Target, Cyanophage baseplate Pam3 plug gp18 domain-containing protein from Burkholderiales: MIVIPVIDANDSLTEVELEGRIYFFQLSWNSEAELWTLSIENAYNEVIVAGIGLVPDTPLLARYRHLAVPPGELAALAPDRRNSISREALPAGQVALVYVESAEIADGTV

Starting binder, a 122-residue nanobody (VHH): DVQLVESGGGLVQPGGSLRLSCAASGFTFSKYIMGWFRQAPGKEREFIGAISGSGGSIFYAVSVKGRFTISRDNSKNTLYLQMNSLRPEDTAVYYCAAQRIIGSDSTMRSYWGQGTLVTVSS

Modelled complex:
């Protein structure tokens, strides 16, 4: 598990290293939709995927495996079972934006 | 059966310390991200923090960073919350949670405990 840094801004661009590759994460607040969105760029700032809506406790990359997204999984963890992520909740740390590396994802052993 | 059982709650004076435990059974503890959240009377639930399966990565909410410490002992299947410099606003029921992403389809598996009451009062 790698914690993705979040900046208290309506738009931010953060460099992250995931599984030996550099990515850029763009977090943007859409005030009309009341939604945080994520766009992912490769090391050359070319867009891999844009406009992923941050929904609590939902896999964010699973539906984009056909693109050059990181091979693990990204999730906005909300153990308190919230239904949405407000503008202030994300920078306040009321939701944890985490990357789970591909080696940590396994078939459903207990 | 999966169980998460919180313990160690009680009454403590402002400025005091308290250590909560969460005993886990029925799943492979070391493979789960473990977390804490709380609910104060009349308030919405509040995330406290989370710790990776290995314990190598820890996340804290801004409201508790520097005062609370999350740890785990995978040999005892137990999650801990060390709470220092307690304030009356820390009065709440404290819950542990277990979350895991499994398989190529990224299935989310989640479990929650029943809670333990912490009261911070003179």
């Amino acid at each position: 598990m790698i914690v993705i840094p979040v900046i208290d801004a309506n738009d931010s661009l953060t460099e992250v290293e995931l599984e030996g590759r550099i990515y850029f994460f763009q977090l943007s607040w859409n005030s009309e939709a009341e939604l945080w969105t994520l766009s992912i760029e490769n090391a050359y700032n070319e867009v891999i995927v844009a406009g992923i809506g941050l929904v609590p406790d939902t896999p964010l990359l699973a539906r984009y495996r056909h693109l050059a997204v990181p091979p693990g999984e990204l999730a906005a963890l909300a153990p308190d079972r919230r239904n949405s992520i407000s503008r202030e909740a994300l920078p306040a740390g009321q939701v944890a934006l985490v990357y789970v590396e591909s080696a940590e994802i396994a078939d459903g052993t207990v | 059966d999966v169980q998460l059982v919180e313990s160690g709650g009680g009454l403590v004076q402002p400025g005091g310390s308290l250590r909560l435990s969460c005993a886990a059974s029925g799943f492979t503890f070391s493979k789960y991200i473990m977390g804490w959240f709380r609910q104060a009377p009349g308030k919405e639930r509040e995330f406290i923090g989370a710790i990776s399966g290995s314990g190598g990565s820890i996340f804290y909410a801004v409201s508790v960073k520097g005062r609370f410490t999350i740890s785990r002992d995978n040999s005892k299947n137990t999650l801990y919350l060390q709470m220092n410099s307690l304030r009356p606003e820390d009065t709440a029921v404290y819950y542990c949670a277990a979350q895991r992403i499994i398989g190529s389809d990224s299935t989310m598996r989640s479990y929650w405990g029943q809670g333990t009451l912490v009261t911070v009062s003179s």

The site comprised the target's N-terminus, loops around D57–R65, the stretch E73–R81, residues near A96 and the C-terminal tail. The nanobody met it with all three CDRs and with framework residues F37, R45, F47 and W112. Numbering is sequential along each chain and follows no antibody scheme. All structures were predicted, and every binding outcome was computed from their interfaces rather than measured. Each variant was compared with its parent, the best design up to that point.

I51F enlarged a CDR2 residue that only grazed target M1. The takeaway was a large deterioration in predicted binding. The variant could not be placed reliably on the target. Since I51 contributed so little contact, the ring may instead have disturbed the packing that supports CDR2.

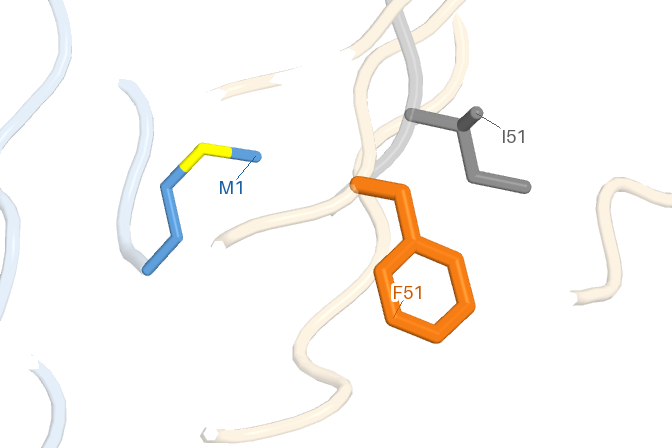
I51F beside target M1, with the old side chain in gray, the new one in orange and the target in blue. Only one of the repeated predictions is pictured each time, with dashes for its possible hydrogen bonds; a bond that most other predictions lack is treated as absent in the text.

F59W replaced a CDR2 ring that rested against target V3, G93, V95 and A96. It appeared to impair modelled binding severely. No dependable binding geometry emerged, suggesting that the larger indole did not fit this mostly nonpolar patch.

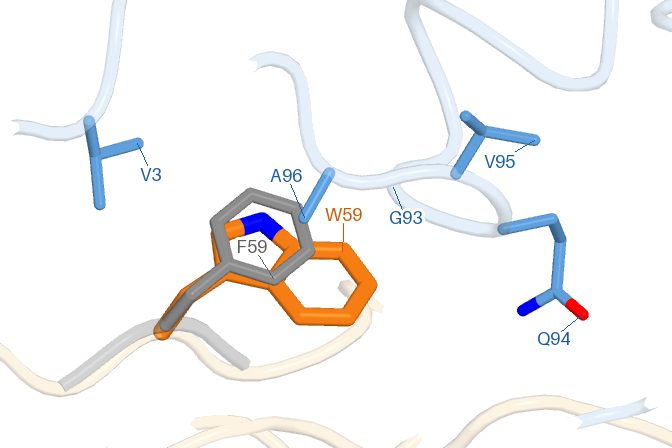
F59W laid onto the parent's pose, with target V3, G93, Q94, V95 and A96.

S52Y altered a small CDR2 residue lying against target M1. The prediction registered a large regression from the parent. The complex had no well-defined arrangement, possibly because there was too little room for tyrosine beside the target's N-terminus.

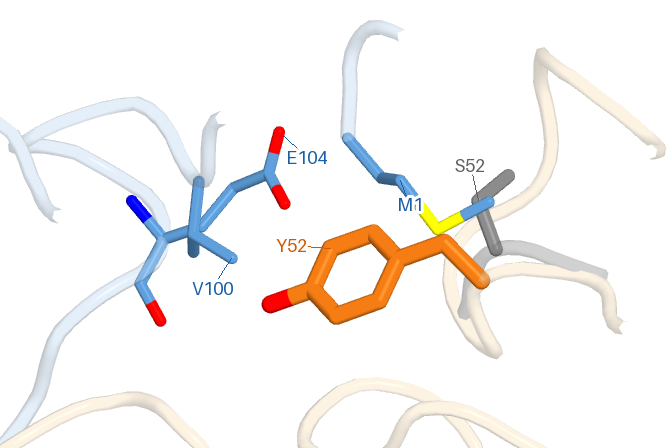
S52Y laid onto the parent's pose, with target M1, V100 and E104.

M108Q put an amide in place of a CDR3 methionine that touched target D57 and L77. There was reason to expect much weaker binding. The variant's placement was uncertain. As the two side chains are similar in size, lost hydrophobic contact with target L77 was a likelier cause than crowding.

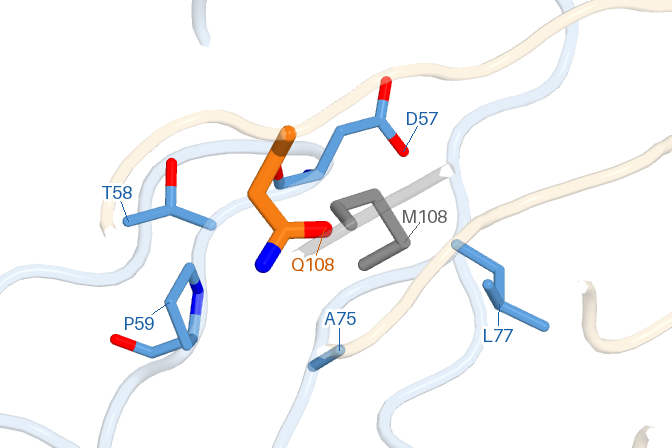
M108Q with target D57, T58, P59, A75 and L77.

Q99Y, also made on the starting design, replaced a CDR3 glutamine hydrogen-bonded to target D57. The upshot was improved predicted binding, and this variant became the parent. Y99 lay against target L77 and hydrogen-bonded to the backbone of target A78. Binder F37, E44 and R45 gained contacts, while binder T28, I33 and F37 lost others. Tyrosine probably suited the spot by offering a ring to the leucine and a hydroxyl to the adjacent backbone.

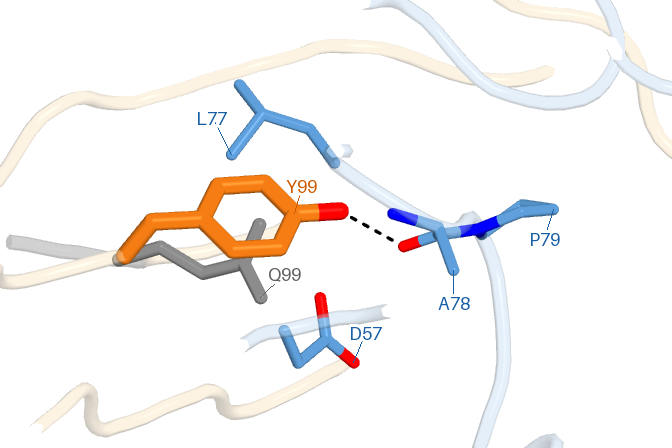
Q99Y with target D57, L77, A78 and P79.

R109I shortened a CDR3 side chain that leaned on T109 in the target's tail. It appeared to impair computed binding and was not kept. I109 had no persistent partner, and framework contacts rearranged, with binder E44 leaving target Q94 for a salt bridge to target R82. The lost tail contact or the effect of a β-branched residue on the loop may have been responsible.

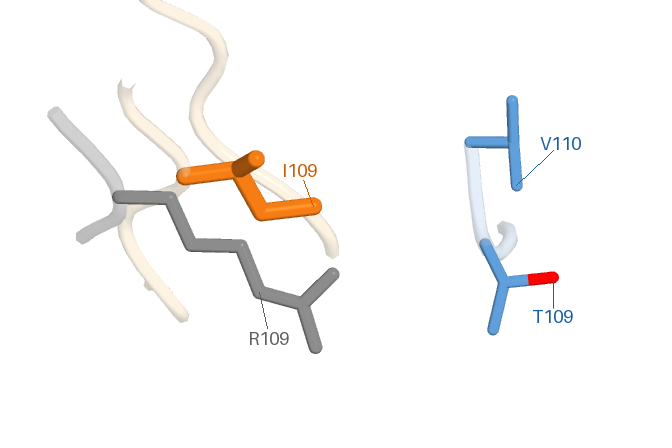
R109I with target T109 and V110.

G103L added a side chain to a CDR3 glycine that shared a backbone hydrogen bond with target A106. The prediction showed essentially no change from the parent, which was retained. L103 lacked that bond and only brushed target R65, E73 and I105, so a nonpolar group seemed to gain little in these largely charged surroundings.

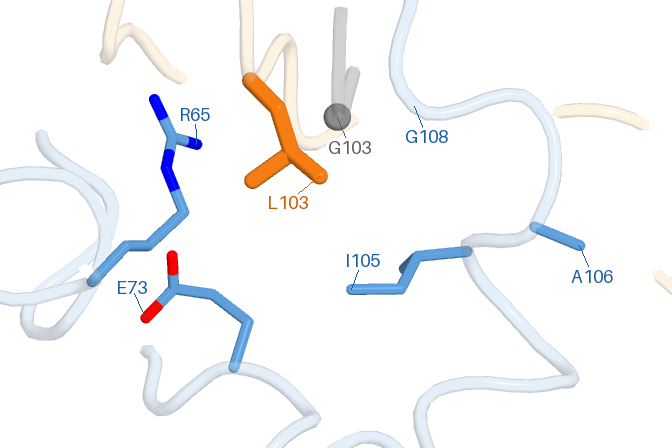
G103L with target R65, E73, I105, A106 and G108.

G103E placed a carboxylate at the same glycine, the backbone partner of target A106. The model gave reason to expect stronger binding, and the parent became Q99Y+G103E. E103 contacted target A62 and formed a salt bridge with target R65, despite the like charge of target E73 nearby. Because leucine had brought no gain, charge pairing was a more plausible explanation than added bulk.

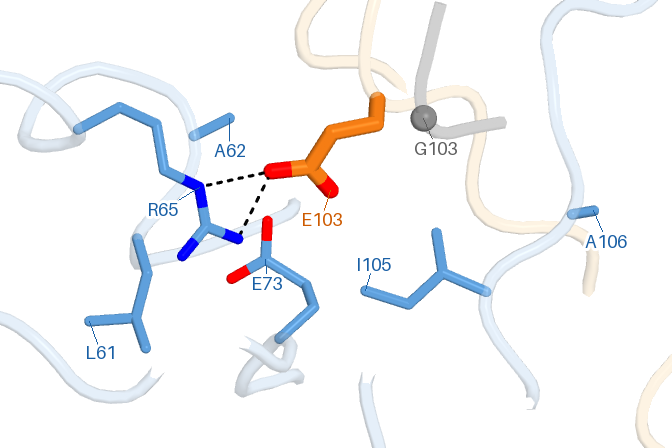
G103E with target A62, R65, E73, I105 and A106.

Y99I removed the tyrosine, which in this parent touched target D57 and L77 and bonded to the backbone of target A78. The result was a sharp deterioration in predicted binding. I99 still reached target L77, but the hydrogen bond was gone and the nanobody shifted, its F37 losing target A78 and P79. Hydrophobic contact alone seemed insufficient to hold this region in place.

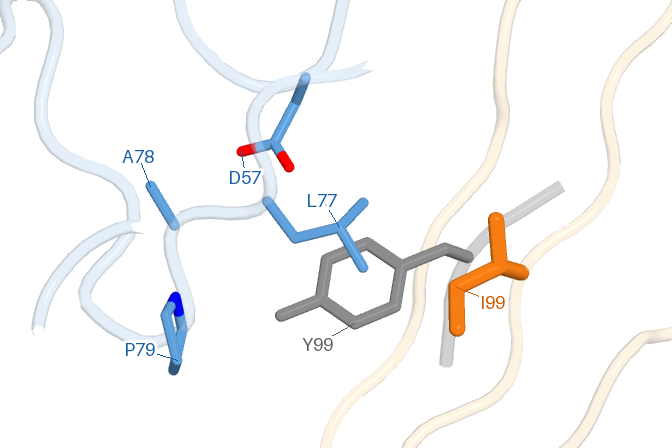
Y99I with target D57, L77, A78 and P79.

I33M lengthened a CDR1 side chain seated against target M1. It appeared to weaken modelled binding. M33 contacted target V100 instead, and although binder M108 gained target L77, binder W112 lost its hydrogen bond to the backbone of target P79. The compact isoleucine may have seated the binder better than the more flexible methionine.

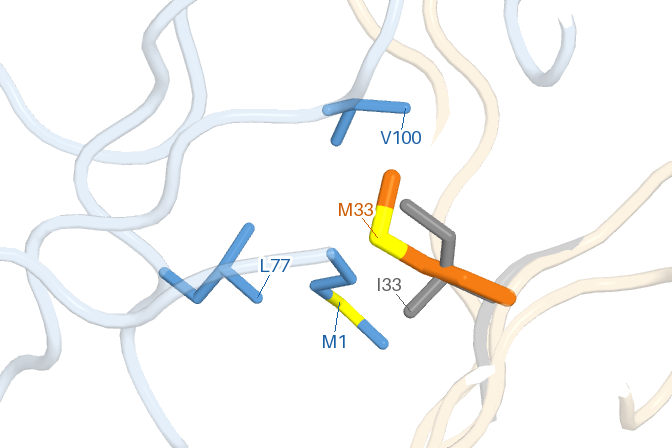
I33M with target M1, L77 and V100.

Y99T substituted a short hydroxyl-bearing residue for the tyrosine that engaged target D57, L77 and A78. The computed outcome was a large regression from the parent. T99 made no lasting contact, and binder F47 and W112 lost hydrogen bonds to the backbones of target G93 and A78, respectively. A hydroxyl was apparently of little use without the reach of the ring.

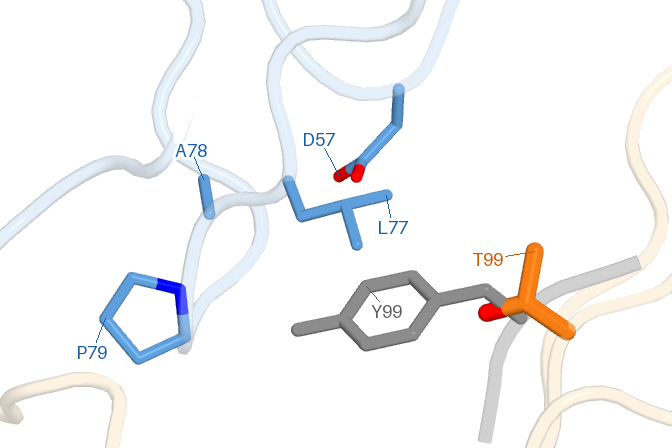
Y99T with target D57, L77, A78 and P79.

K31H changed a CDR1 residue that had no consistent contact with the target. Binding was expected to be neither stronger nor weaker, and the parent stayed. H31 likewise found no partner, as would be expected of a position outside the working interface.

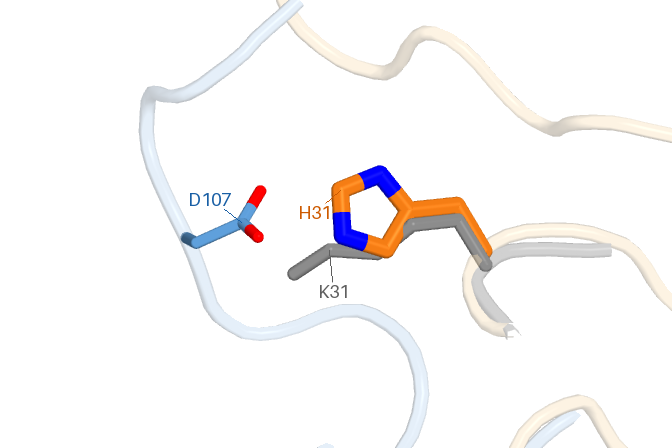
K31H with target D107.

S110H introduced an imidazole where a CDR3 serine touched target D57. The takeaway was that predicted binding deteriorated. H110 still touched that aspartate, so the contacts did not explain the loss.

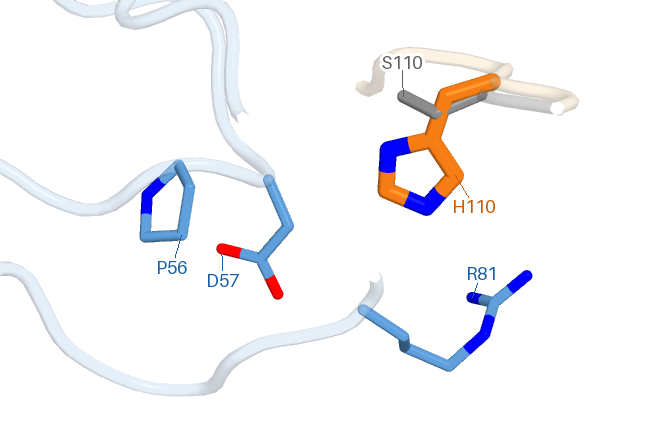
S110H with target P56, D57 and R81.

I33F put an aromatic ring in place of the isoleucine next to target M1. It appeared to impair predicted binding greatly. F33 touched more of the target, spanning M1, L77 and V100, but binder Y99 and W112 lost their hydrogen bonds to the target's A78–P79 backbone. As with methionine, a larger residue here seemed to gain packing at the expense of more valuable bonds elsewhere.

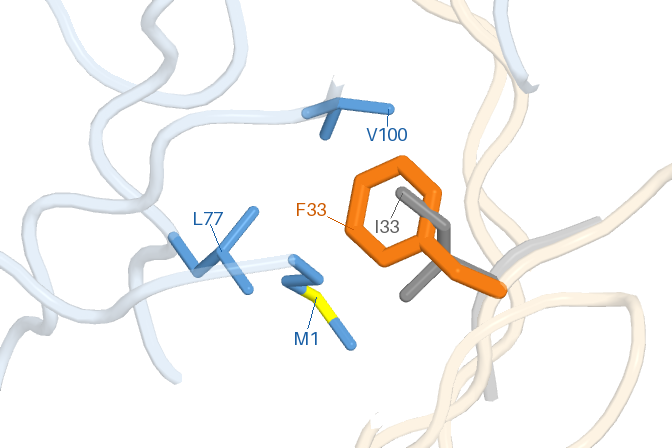
I33F with target M1, L77 and V100.

S106Y enlarged a CDR3 serine that, in the Q99Y+G103E parent, only skimmed target P59 and A62. The prediction registered an improvement on the parent, and the edit was carried forward. Y106 lay against target A62 and R63, and its backbone hydrogen-bonded to target T58. Binder M108 gained a backbone bond with target D57 and contact with target L77, while binder F47 reached target V3. The ring probably covered surface that serine could not, helping to settle the neighboring part of CDR3.

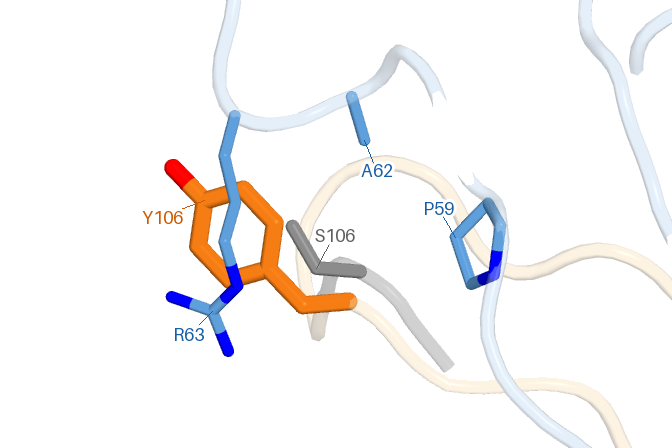
S106Y with target P59, A62 and R63.

F59Y added a hydroxyl to the CDR2 ring, which by then rested only on target V3. There was reason to expect about the same binding, and F59 was retained. Y59 extended across target M1, I2 and V3 without evident benefit. Together with F59W, tested on an earlier parent, this suggested room for a single ring but not a fused pair.

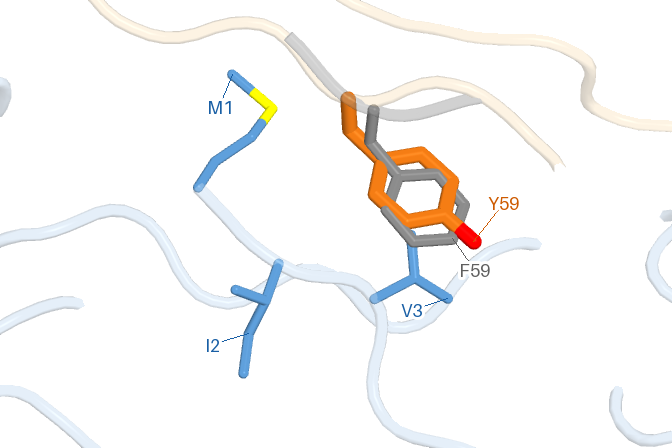
F59Y with target M1, I2 and V3.

R109M replaced the CDR3 arginine, which no longer had a stable target contact in this parent. Predicted binding held steady, and the edit was not adopted. M109 also lacked a partner. The contrast with R109I could reflect either the unbranched side chain or the absence of a tail contact left to lose.

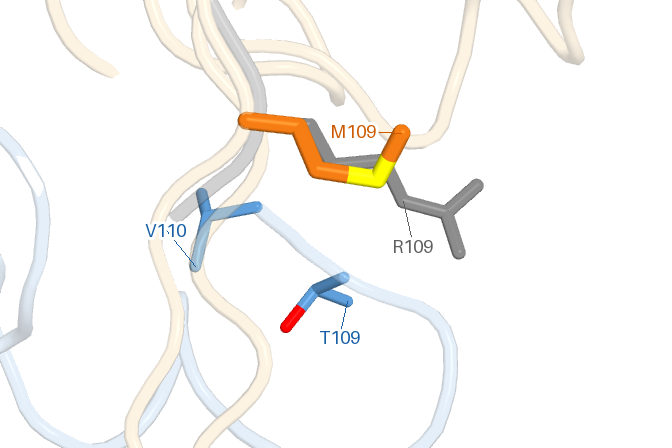
R109M with target T109 and V110.

The best design overall was Q99Y+G103E+S106Y, which had a confidently modelled interface and was predicted to bind far better than the starting nanobody.

Its sequence: DVQLVESGGGLVQPGGSLRLSCAASGFTFSKYIMGWFRQAPGKEREFIGAISGSGGSIFYAVSVKGRFTISRDNSKNTLYLQMNSLRPEDTAVYYCAAYRIIESDYTMRSYWGQGTLVTVSS

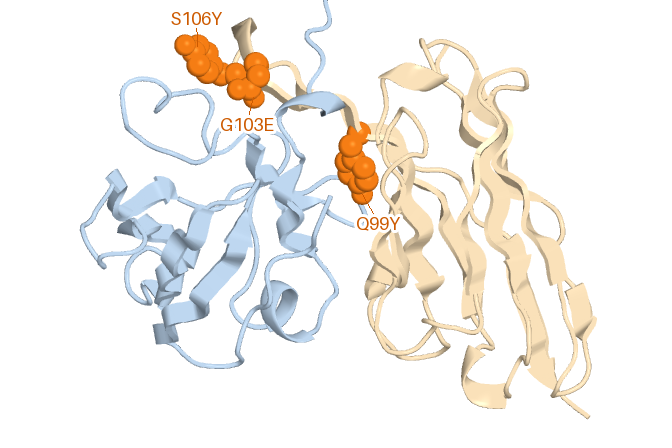
The whole final complex, with the target in pale blue, the binder in pale orange and the side chains of Q99Y+G103E+S106Y as orange spheres.

The predictions favored a binder whose CDR3 carried much of the interface. They preferred tyrosine at 99 to span target L77 and the A78 backbone, glutamate at 103 to pair with target R65, tyrosine at 106 to cover target A62 and R63, and hydrophobic methionine at 108 beside target L77. Framework residues F37, R45 and W112 held the target's A78–R81 stretch and binder F47 covered target V3 and A96, although none of these was varied. Near the target's N-terminus, the models favored isoleucine at binder positions 33 and 51, serine at 52 and a single aromatic ring at 59. They argued against added bulk at binder positions 33, 51, 52 and 110, tryptophan at 59, short β-branched residues at 99, a polar amide at 108 and isoleucine at 109, and against extra packing that cost the hydrogen bonds to the target's A78–P79 backbone.